# A nanobody against a Reichenbachiella phosphatase

Our starting design is a nanobody modelled with all three CDR loops resting on a phosphatase from Reichenbachiella.

The target sequence: MQSVTIPVPAEAKGLIFDLDGTVIDSMPLHYKAYNHSLEPWGVTYPHDVFLSRGGIPTQDTMHIISEENNIVDFDVALALQRKRTYVDANLDQITLIQPIMEIIKEYHGQVPMAVGTGSNRDTVERMFAMFGLGQYFEHVVTATDVSQFKPHPETFLKCAELIQIAPKDCVVFEDGKPGMVAAETAGMQVVDVTQYL

The starting nanobody: QVQLVESGGGLVQPRGSLRLSCAASGFTFRILMMSWYRQAPGKEREMVSTIFTLDGSTNYSDSVKGRFTISRDNAKNTVYLHMNSLKPEDTAVYYCNAFSYVKDPWGQGTQVTVSS

Backbone model:
């Protein structure tokens, strides 16, 4: 069996993982959900544009789409509700990203680990229950737990605080530009998982 | 057209001070953070300081903490880097960056040279 190996820096004393697009392969579902959410306005969100914008919060993405398409009378609350409802109804389409799960299993009990995600706590708890991720992670920082979202470093700084590791000794696994900026701003090393997947 | 214009670089003596400025214009989506980076000859570009526009919070690299201060003009989408106690090691081209999710342009850079 051919496997992909994602490097872990040898000096890492703490590992911090993003969730969507890093631990779970949720991006195909989010793509479908965006297009579903925009149906009332007749707008299609192109796949190549979606791929280029990984890690941007949903509310900001909706505003960007509205601006780019000159949508008059855009109801962002309805679009958000439609996207959430679609995702919630289709969670069974999400799978684990196996090269990342191999790291998680290998380092569990060896170094402290946390999840730092832009998803809200309710969604995170459902994913953790679905995949049994709670056995690996005692500490999770969600969008609900912070005042400032990525690219602000708060999410990852709280992860480092909870696992009691100095930021300079943490490695962040991320798939999106805002999260990579957040990790760098926090003084952490970052592994861009998309370079290996 | 999105534009970042840096100014304020130059030649300065050790322990001297300098103020860099960066004016941003042409952004259609809000700017979330503005940063200073620097690149010394033969080195990778590195973060120096960042300011977040929503709450004004700041971050600094360890090499400049206590010597450099980032600030912004609340009306002008302009950030400043106040550099004090300059060292020869601070010699680099200093670049401004702004991040707005879909646009993250760089300025052309301003040279800072600290000589003895």
């Amino acid at each position: 069996m051919q496997s992909v190996t994602i490097p872990v820096p040898a000096e890492a004393k703490g590992l911090i993982f993003d969730l969507d697009g890093t631990v779970i392969d949720s991006m195909p579902l989010h793509y479908k959900a965006y297009n579903h959410s925009l149906e009332p306005w007749g707008v299609t969100y192109p796949h190549d544009v979606f791929l280029s914008r990984g890690g941007i919060p949903t509310q900001d993405t909706m505003h960007i789409i509205s601006e780019e398409n000159n949508i008059v009378d855009f109801d962002v609350a309805l679009a958000l509700q439609r996207k959430r409802t679609y995702v919630d109804a289709n969670l069974d389409q999400i799978t684990l990203i196996q090269p990342i799960m191999e790291i998680i299993k290998e380092y569990h009990g060896q170094v402290p680990m946390a999840v730092g995600t832009g998803s809200n706590r309710d969604t995170v708890e459902r994913m953790f229950a679905m995949f049994g991720l709670g056995q690996y992670f005692e500490h999770v920082v969600t969008a609900t737990d912070v005042s400032q979202f990525k690219p602000h470093p708060e999410t990852f700084l709280k992860c480092a605080e909870l696992i009691q590791i100095a930021p300079k000794d943490c490695v962040v696994f991320e798939d999106g530009k805002p999260g990579m900026v957040a990790a760098e701003t926090a003084g952490m090393q970052v592994v861009d998982v998309t370079q290996y997947l | 057209q999105v534009q970042l214009v840096e100014s304020g670089g130059g030649l300065v003596q050790p322990r001297g001070s300098l103020r860099l400025s960066c004016a941003a214009s042409g952004f259609t989506f809000r700017i979330l953070m503005m940063s200073w980076y620097r690149q010394a000859p033969g080195k990778e570009r590195e973060m120096v300081s960042t300011i977040f526009t929503l709450d004004g919070s700041t971050n600094y690299s360890d090499s400049v903490k206590g010597r450099f201060t980032i600030s912004r003009d609340n009306a002008k989408n302009t950030v400043y880097l106040h550099m004090n106690s300059l060292k020869p090691e601070d010699t680099a081209v200093y670049y401004c960056n702004a991040f707005s999710y879909v646009k993250d342009p760089w300025g052309q850079g301003t040279q800072v040279t600290v000589s003895s």

We number residues sequentially along each chain, without an antibody numbering scheme. Every structure here is computed, as is every verdict on whether binding rises, falls or holds; nothing is measured.

At the centre, the binder's L32, M33, F52, F99 and Y101 gather around the target's P151. To one side, the binder's F29 and V102 lean on target I64, in a helix. To the other, CDR2 runs along target Q148, H152 and T185. Salt bridges join binder R30 to target D60 and binder D104 to target K177.

All replacements are in the nanobody. Each mutant is made from, and compared with, the parent sequence, meaning the best design so far.

## The helix face and the CDR2 flank

We begin with F29V/V102Y, which is predicted to make the nanobody bind worse. Phenylalanine 29 rests against target I64, whereas the shorter valine only grazes I64 and E67. Tyrosine 102 keeps the contacts with target R53 and I64 and adds a hydrogen bond to E68. The lost packing may outweigh that bond, though we cannot separate the two replacements.

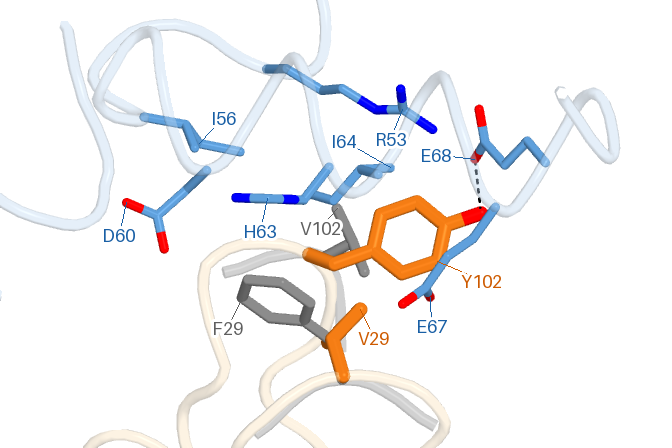
F29V/V102Y near target R53, I64, E67 and E68, with old side chains in gray, new ones in orange and target residues in blue. Each close-up shows one of several predicted models, with close polar atoms joined by dashes; the text goes by what most predictions agree on, which may be fewer bonds.

For F52T/D55T, predicted binding deteriorates sharply. In the parent, the F52 ring covers target P151, H152, P153 and T185, while binder D55 lies against target Q148. The mutant cannot be placed reliably, so we have no new contacts to read. A plausible cost is that threonine is too small to cover the ring's patch.

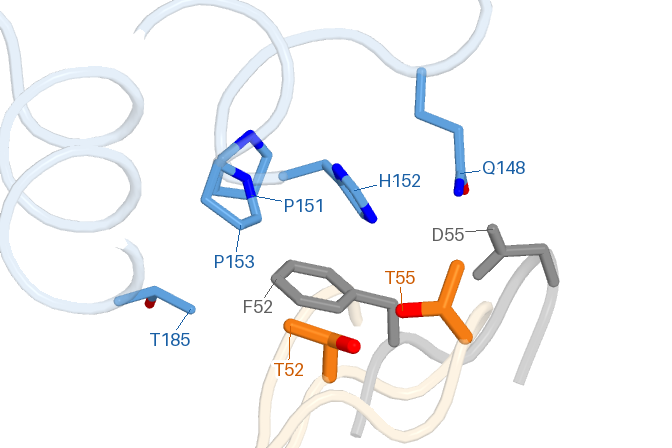
F52T/D55T beside target Q148, P151, H152, P153 and T185.

Computed binding for S57T/N59G is far weaker than for the parent sequence. Binder S57 normally hydrogen-bonds to target H152, and binder N59 sits against target T185. Adding a methyl group could disturb the first contact, and glycine has no side chain for the second, but the pose is too uncertain to tell.

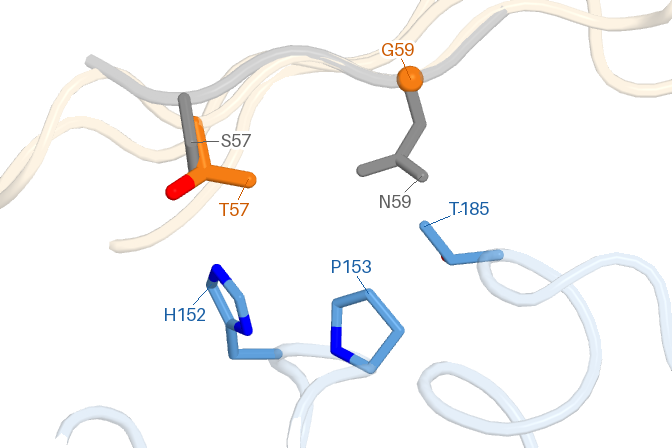
S57T/N59G laid onto the earlier design's pose, near target H152, P153 and T185.

Now take F29L/S57R, which is expected to bind much less strongly than the parent. Leucine removes the flat ring beside target I64, and a long, charged arginine replaces the small hydroxyl-bearing partner of target H152. No dependable pose emerges, and either replacement could be responsible.

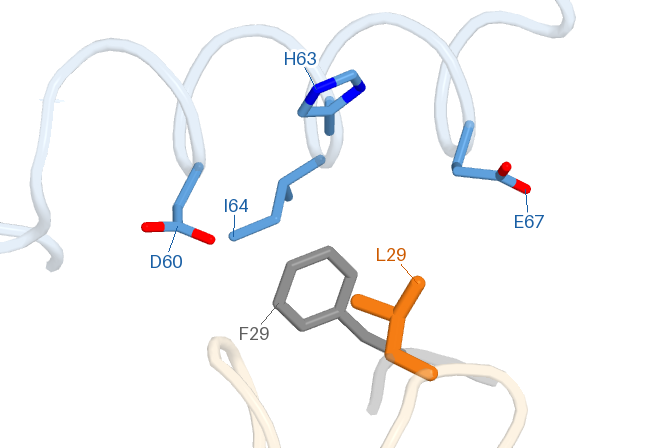
F29L laid onto the earlier design's pose, near target D60, H63, I64 and E67.

## Around the target's P151

N59Q/F99I makes predicted binding far worse. Binder F99 spans target P151, K177, P178 and V181, and aromatic faces generally stack well on prolines. Isoleucine keeps the hydrophobicity but loses that face, while glutamine lengthens the side chain beside target T185. With the placement unresolved, these remain possible explanations.

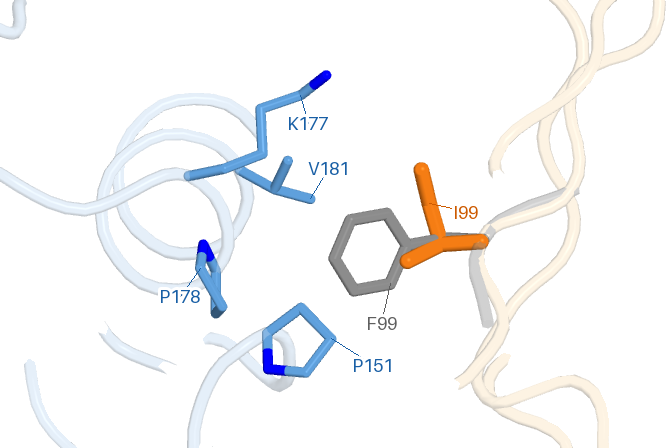
F99I laid onto the earlier design's pose, near target P151, K177, P178 and V181.

With D55S/Y101I, modelled binding falls steeply. The parent's Y101 touches target I56, P57, D60, P151 and P178 and hydrogen-bonds to the backbone of K150. Isoleucine has neither the reach nor the hydroxyl, which may be why no clear pose forms. The side chain facing target Q148 also shrinks, so we cannot blame position 101 alone.

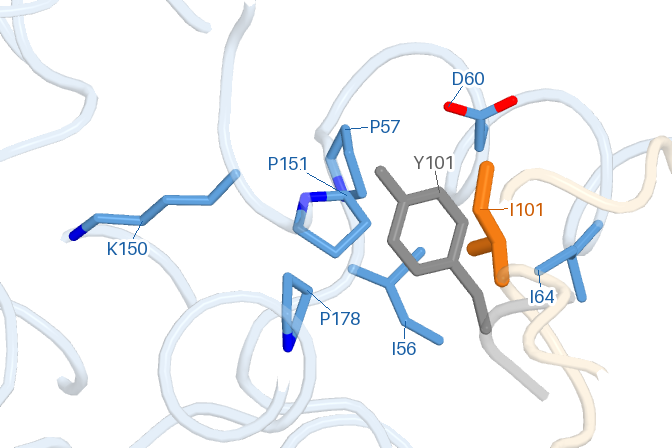
Y101I among target I56, P57, D60, K150, P151 and P178.

## Position 29 and the target helix

Predicted binding for F29Y/L54E is stronger than for the parent sequence. Tyrosine keeps the ring against target I64 and adds a hydrogen bond to target E68, a sensible match for a hydrophobic spot bordered by acids. Position 54 only brushes target Q148, before and after. The contacts point toward the tyrosine without isolating it, and we carry both replacements forward.

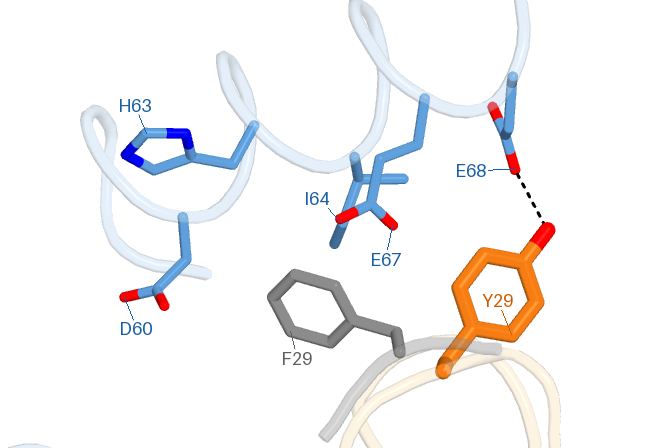
F29Y beside target D60, H63, I64, E67 and E68.

Y29H, on its own, is computed to bind about as strongly as this new parent. Histidine gives up the contact with target I64 and the bond to E68, and hydrogen-bonds to E67 instead. A smaller polar ring can apparently make a fair trade here. The parent keeps its tyrosine.

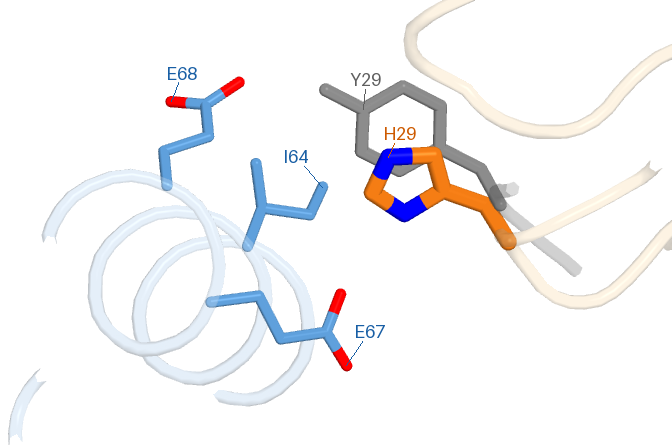
Y29H beside target I64, E67 and E68.

Y29N/N59D weakens the nanobody's predicted binding. Asparagine 29, like histidine, trades target I64 and E68 for a bond to E67. Aspartate 59 retains only a faint touch on target T185. Elsewhere, binder F52 leaves target P151, and binder Y37 loses the packing and hydrogen bond it has with target E184 in the parent. Since histidine makes a similar trade harmlessly, we might suspect position 59, although asparagine also lacks a ring.

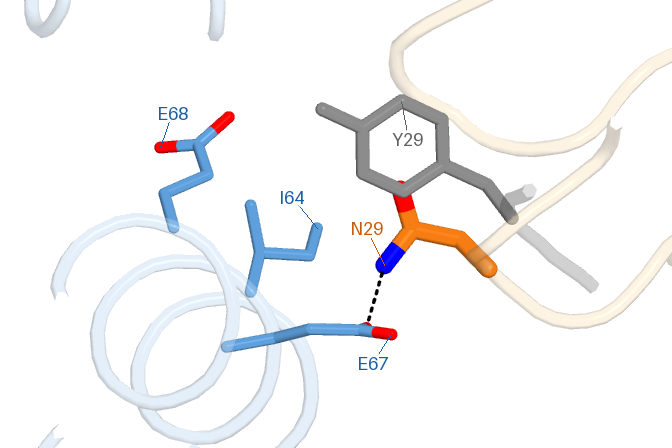
Y29N beside target I64, E67 and E68.

## The central patch and its borders

For L32R/Y101W, binding is expected to deteriorate greatly. Both original side chains lie against target P151. Arginine brings a charge to that nonpolar contact, and tryptophan is bulkier than tyrosine and lacks its hydroxyl. Either could upset the fit, and the model settles on no trustworthy arrangement.

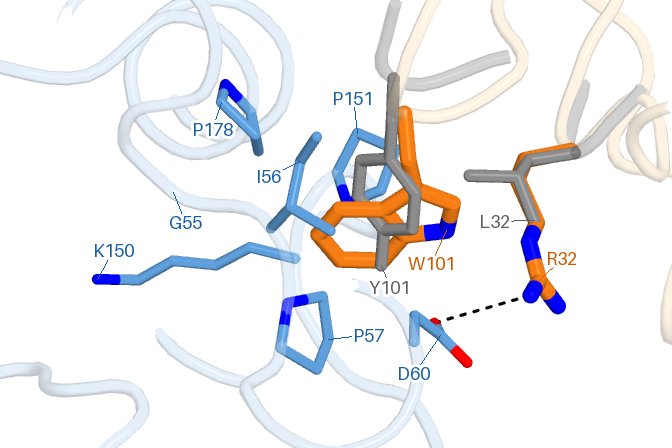
L32R/Y101W near target I56, P57, D60, K150 and P151.

Computed binding for T50I/D55S is roughly level with the parent. Isoleucine 50 loosens the contact with target T185, while serine 55 turns a glancing approach to target Q148 and H152 into a hydrogen bond with Q148. Binder Y29 gains target H63, and binder N59 bonds to the backbone of target T185. Meanwhile, binder M33 loses target P151, and binder Y37 loses target E184.

Gains and losses seem to cancel, and the parent stays. Notice that D55S is tolerated here, which casts suspicion on Y101I in the earlier pair.

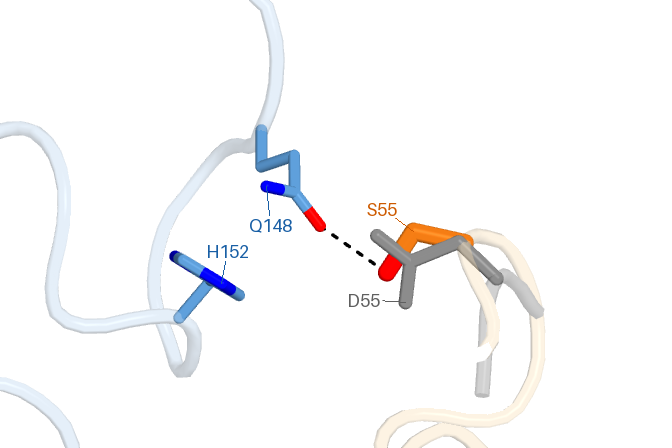
D55S beside target Q148 and H152.

M33Y/Y101V is predicted to bind far less strongly than the parent. Flexible methionine, which fits against target P151 and V181, becomes a bulky ring. Valine at 101 cannot match tyrosine's span or its bond to the target's K150 backbone. The pose is again uncertain, as in every mutant lacking Y101, though each carries a second replacement.

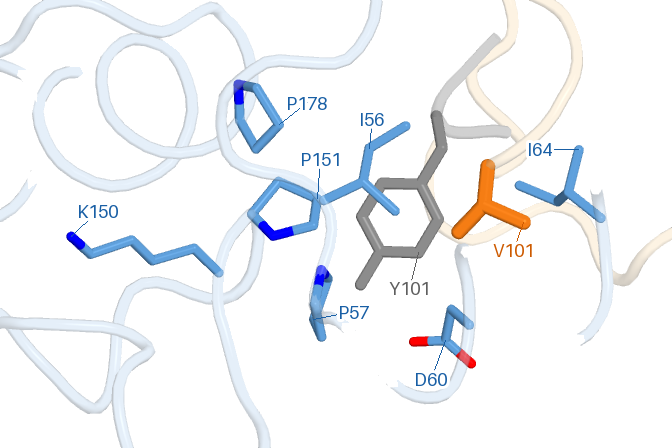
Y101V among target I56, P57, D60, K150, P151 and P178.

F52W/E54A makes modelled binding worse. Tryptophan keeps target H152, P153 and T185 but loses P151, and alanine gives up a marginal touch on target Q148. Binder S57 loses its bond to target H152, while binder D55 and N59 gain bonds to target Q148 and the T185 backbone, respectively. Perhaps the larger ring shifts CDR2 in a way those new bonds cannot repay.

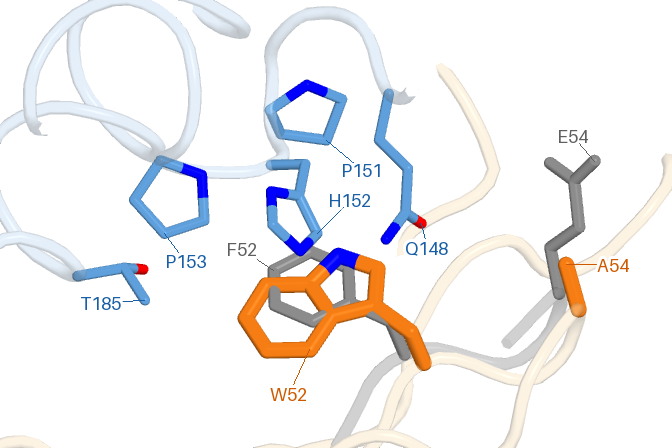
F52W/E54A beside target Q148, P151, H152, P153 and T185.

## CDR3 and its neighbouring loops

For V102P alone, predicted binding drops heavily. Valine lies against target R53 and I64, and the mutant has no well-defined placement. Proline restricts the backbone and removes its amide hydrogen, so it may distort the loop right next to binder Y101.

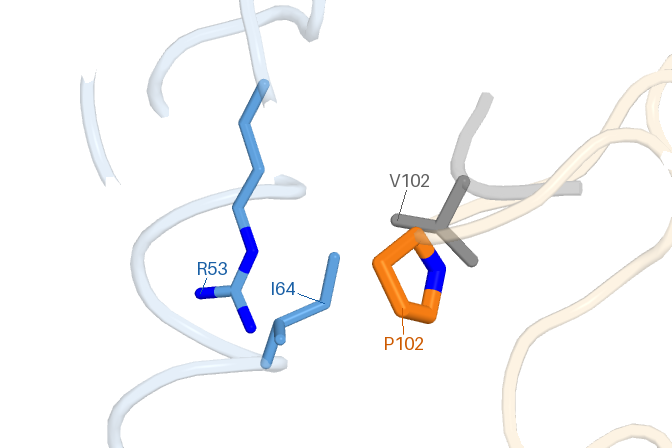
V102P beside target R53 and I64.

Binding for Y29H/D104Y is computed to be far below the parent's. The parent's ring against target I64 and its bond to E68 are changed together with the salt bridge to target K177, and no reliable pose results. Because Y29H alone makes little difference, D104Y is the likely cause, perhaps through losing the charge or adding bulk.

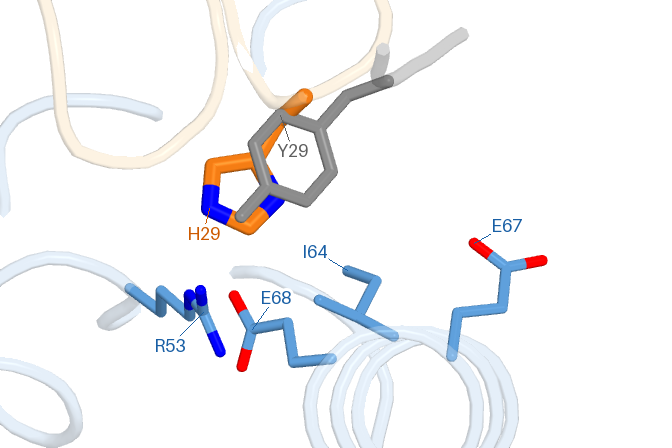
Y29H near target R53, I64, E67 and E68.

E54G/F99Y is expected to bind more strongly than the parent. Glycine 54, like glutamate, hardly reaches target Q148. Tyrosine 99 keeps target P151 and K177 but lets go of P178 and V181. Binder D55 gains a hydrogen bond to target H152, and binder Y37 loses target E184. Glycine may let CDR2 settle differently, but the contacts do not clearly explain the gain. Both replacements enter the parent sequence.

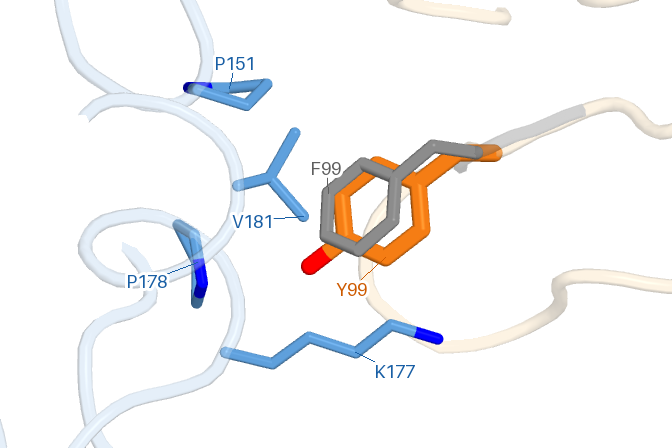
F99Y beside target P151, K177, P178 and V181.

F52Y/G54L makes predicted binding much worse. Tyrosine 52 holds target P153 and T185 but loses P151 and H152, and leucine 54 finds no lasting partner. Binder Y101 also loses its bond to the target's K150 backbone. The added hydroxyl may fit poorly, or losing glycine may constrain the loop, although the starting design does accommodate leucine there.

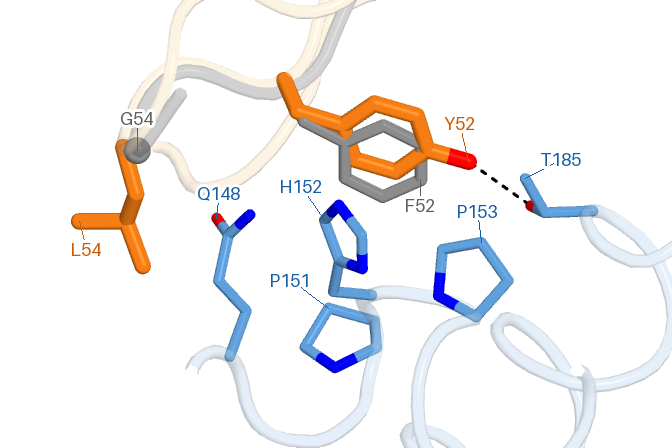
F52Y/G54L beside target Q148, P151, H152, P153 and T185.

With S100N, modelled binding improves, and we keep the replacement. Neither serine nor asparagine makes a persistent contact with the target, so contacts offer no explanation. An effect on the loop between binder Y99 and Y101 is conceivable.

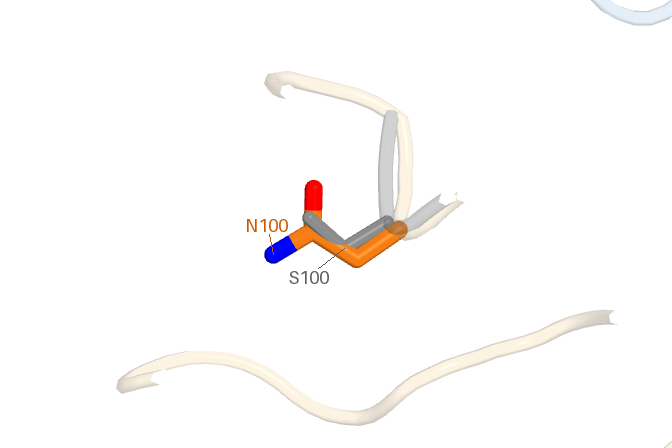
S100N, with no target residue close enough to be drawn.

## What this target asks of a binder

The best design carries F29Y/L54G/F99Y/S100N. It is predicted to bind far better than the start, with a confidently modelled interface.

Its sequence: QVQLVESGGGLVQPRGSLRLSCAASGFTYRILMMSWYRQAPGKEREMVSTIFTGDGSTNYSDSVKGRFTISRDNAKNTVYLHMNSLKPEDTAVYYCNAYNYVKDPWGQGTQVTVSS

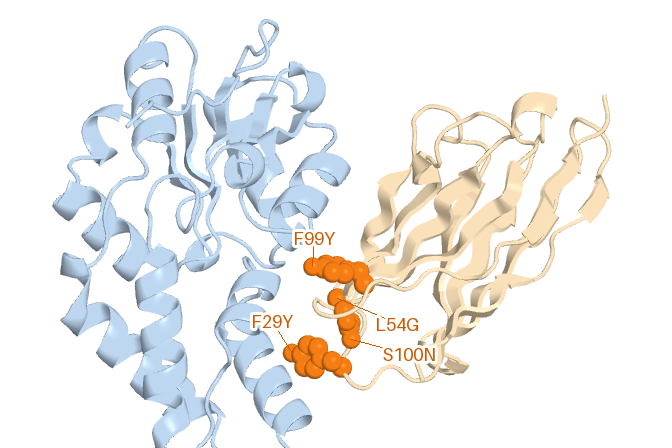
The whole final complex, with the target in pale blue, the binder in pale orange and side chains that differ from the start as orange spheres.

The predictions favor an aromatic core around target P151: binder F52, Y99 and Y101, supported by nonpolar L32 and M33. The particular ring seems to matter. Every mutant replacing F52 or Y101 fares worse, even with another aromatic, although none tests those positions alone.

Against the target helix, they favor a ring able to hydrogen-bond at binder position 29, with valine at 102. In the best design, Y29 lies against target D60, H63 and I64, and its hydrogen bond now goes to D60, so the exact acidic partner appears flexible.

Around the rim, they favor keeping the salt bridges from binder R30 to target D60 and from binder D104 to target K177. Small polar side chains suit the CDR2 flank, where binder D55 and S57 bond to target H152 and binder N59 to the target's T185 backbone. Binder G54 and N100 are worth keeping despite having little or no direct contact.

Finally, the predictions argue against proline at binder position 102, tyrosine at 104, and swapping the central rings for branched side chains such as valine or isoleucine.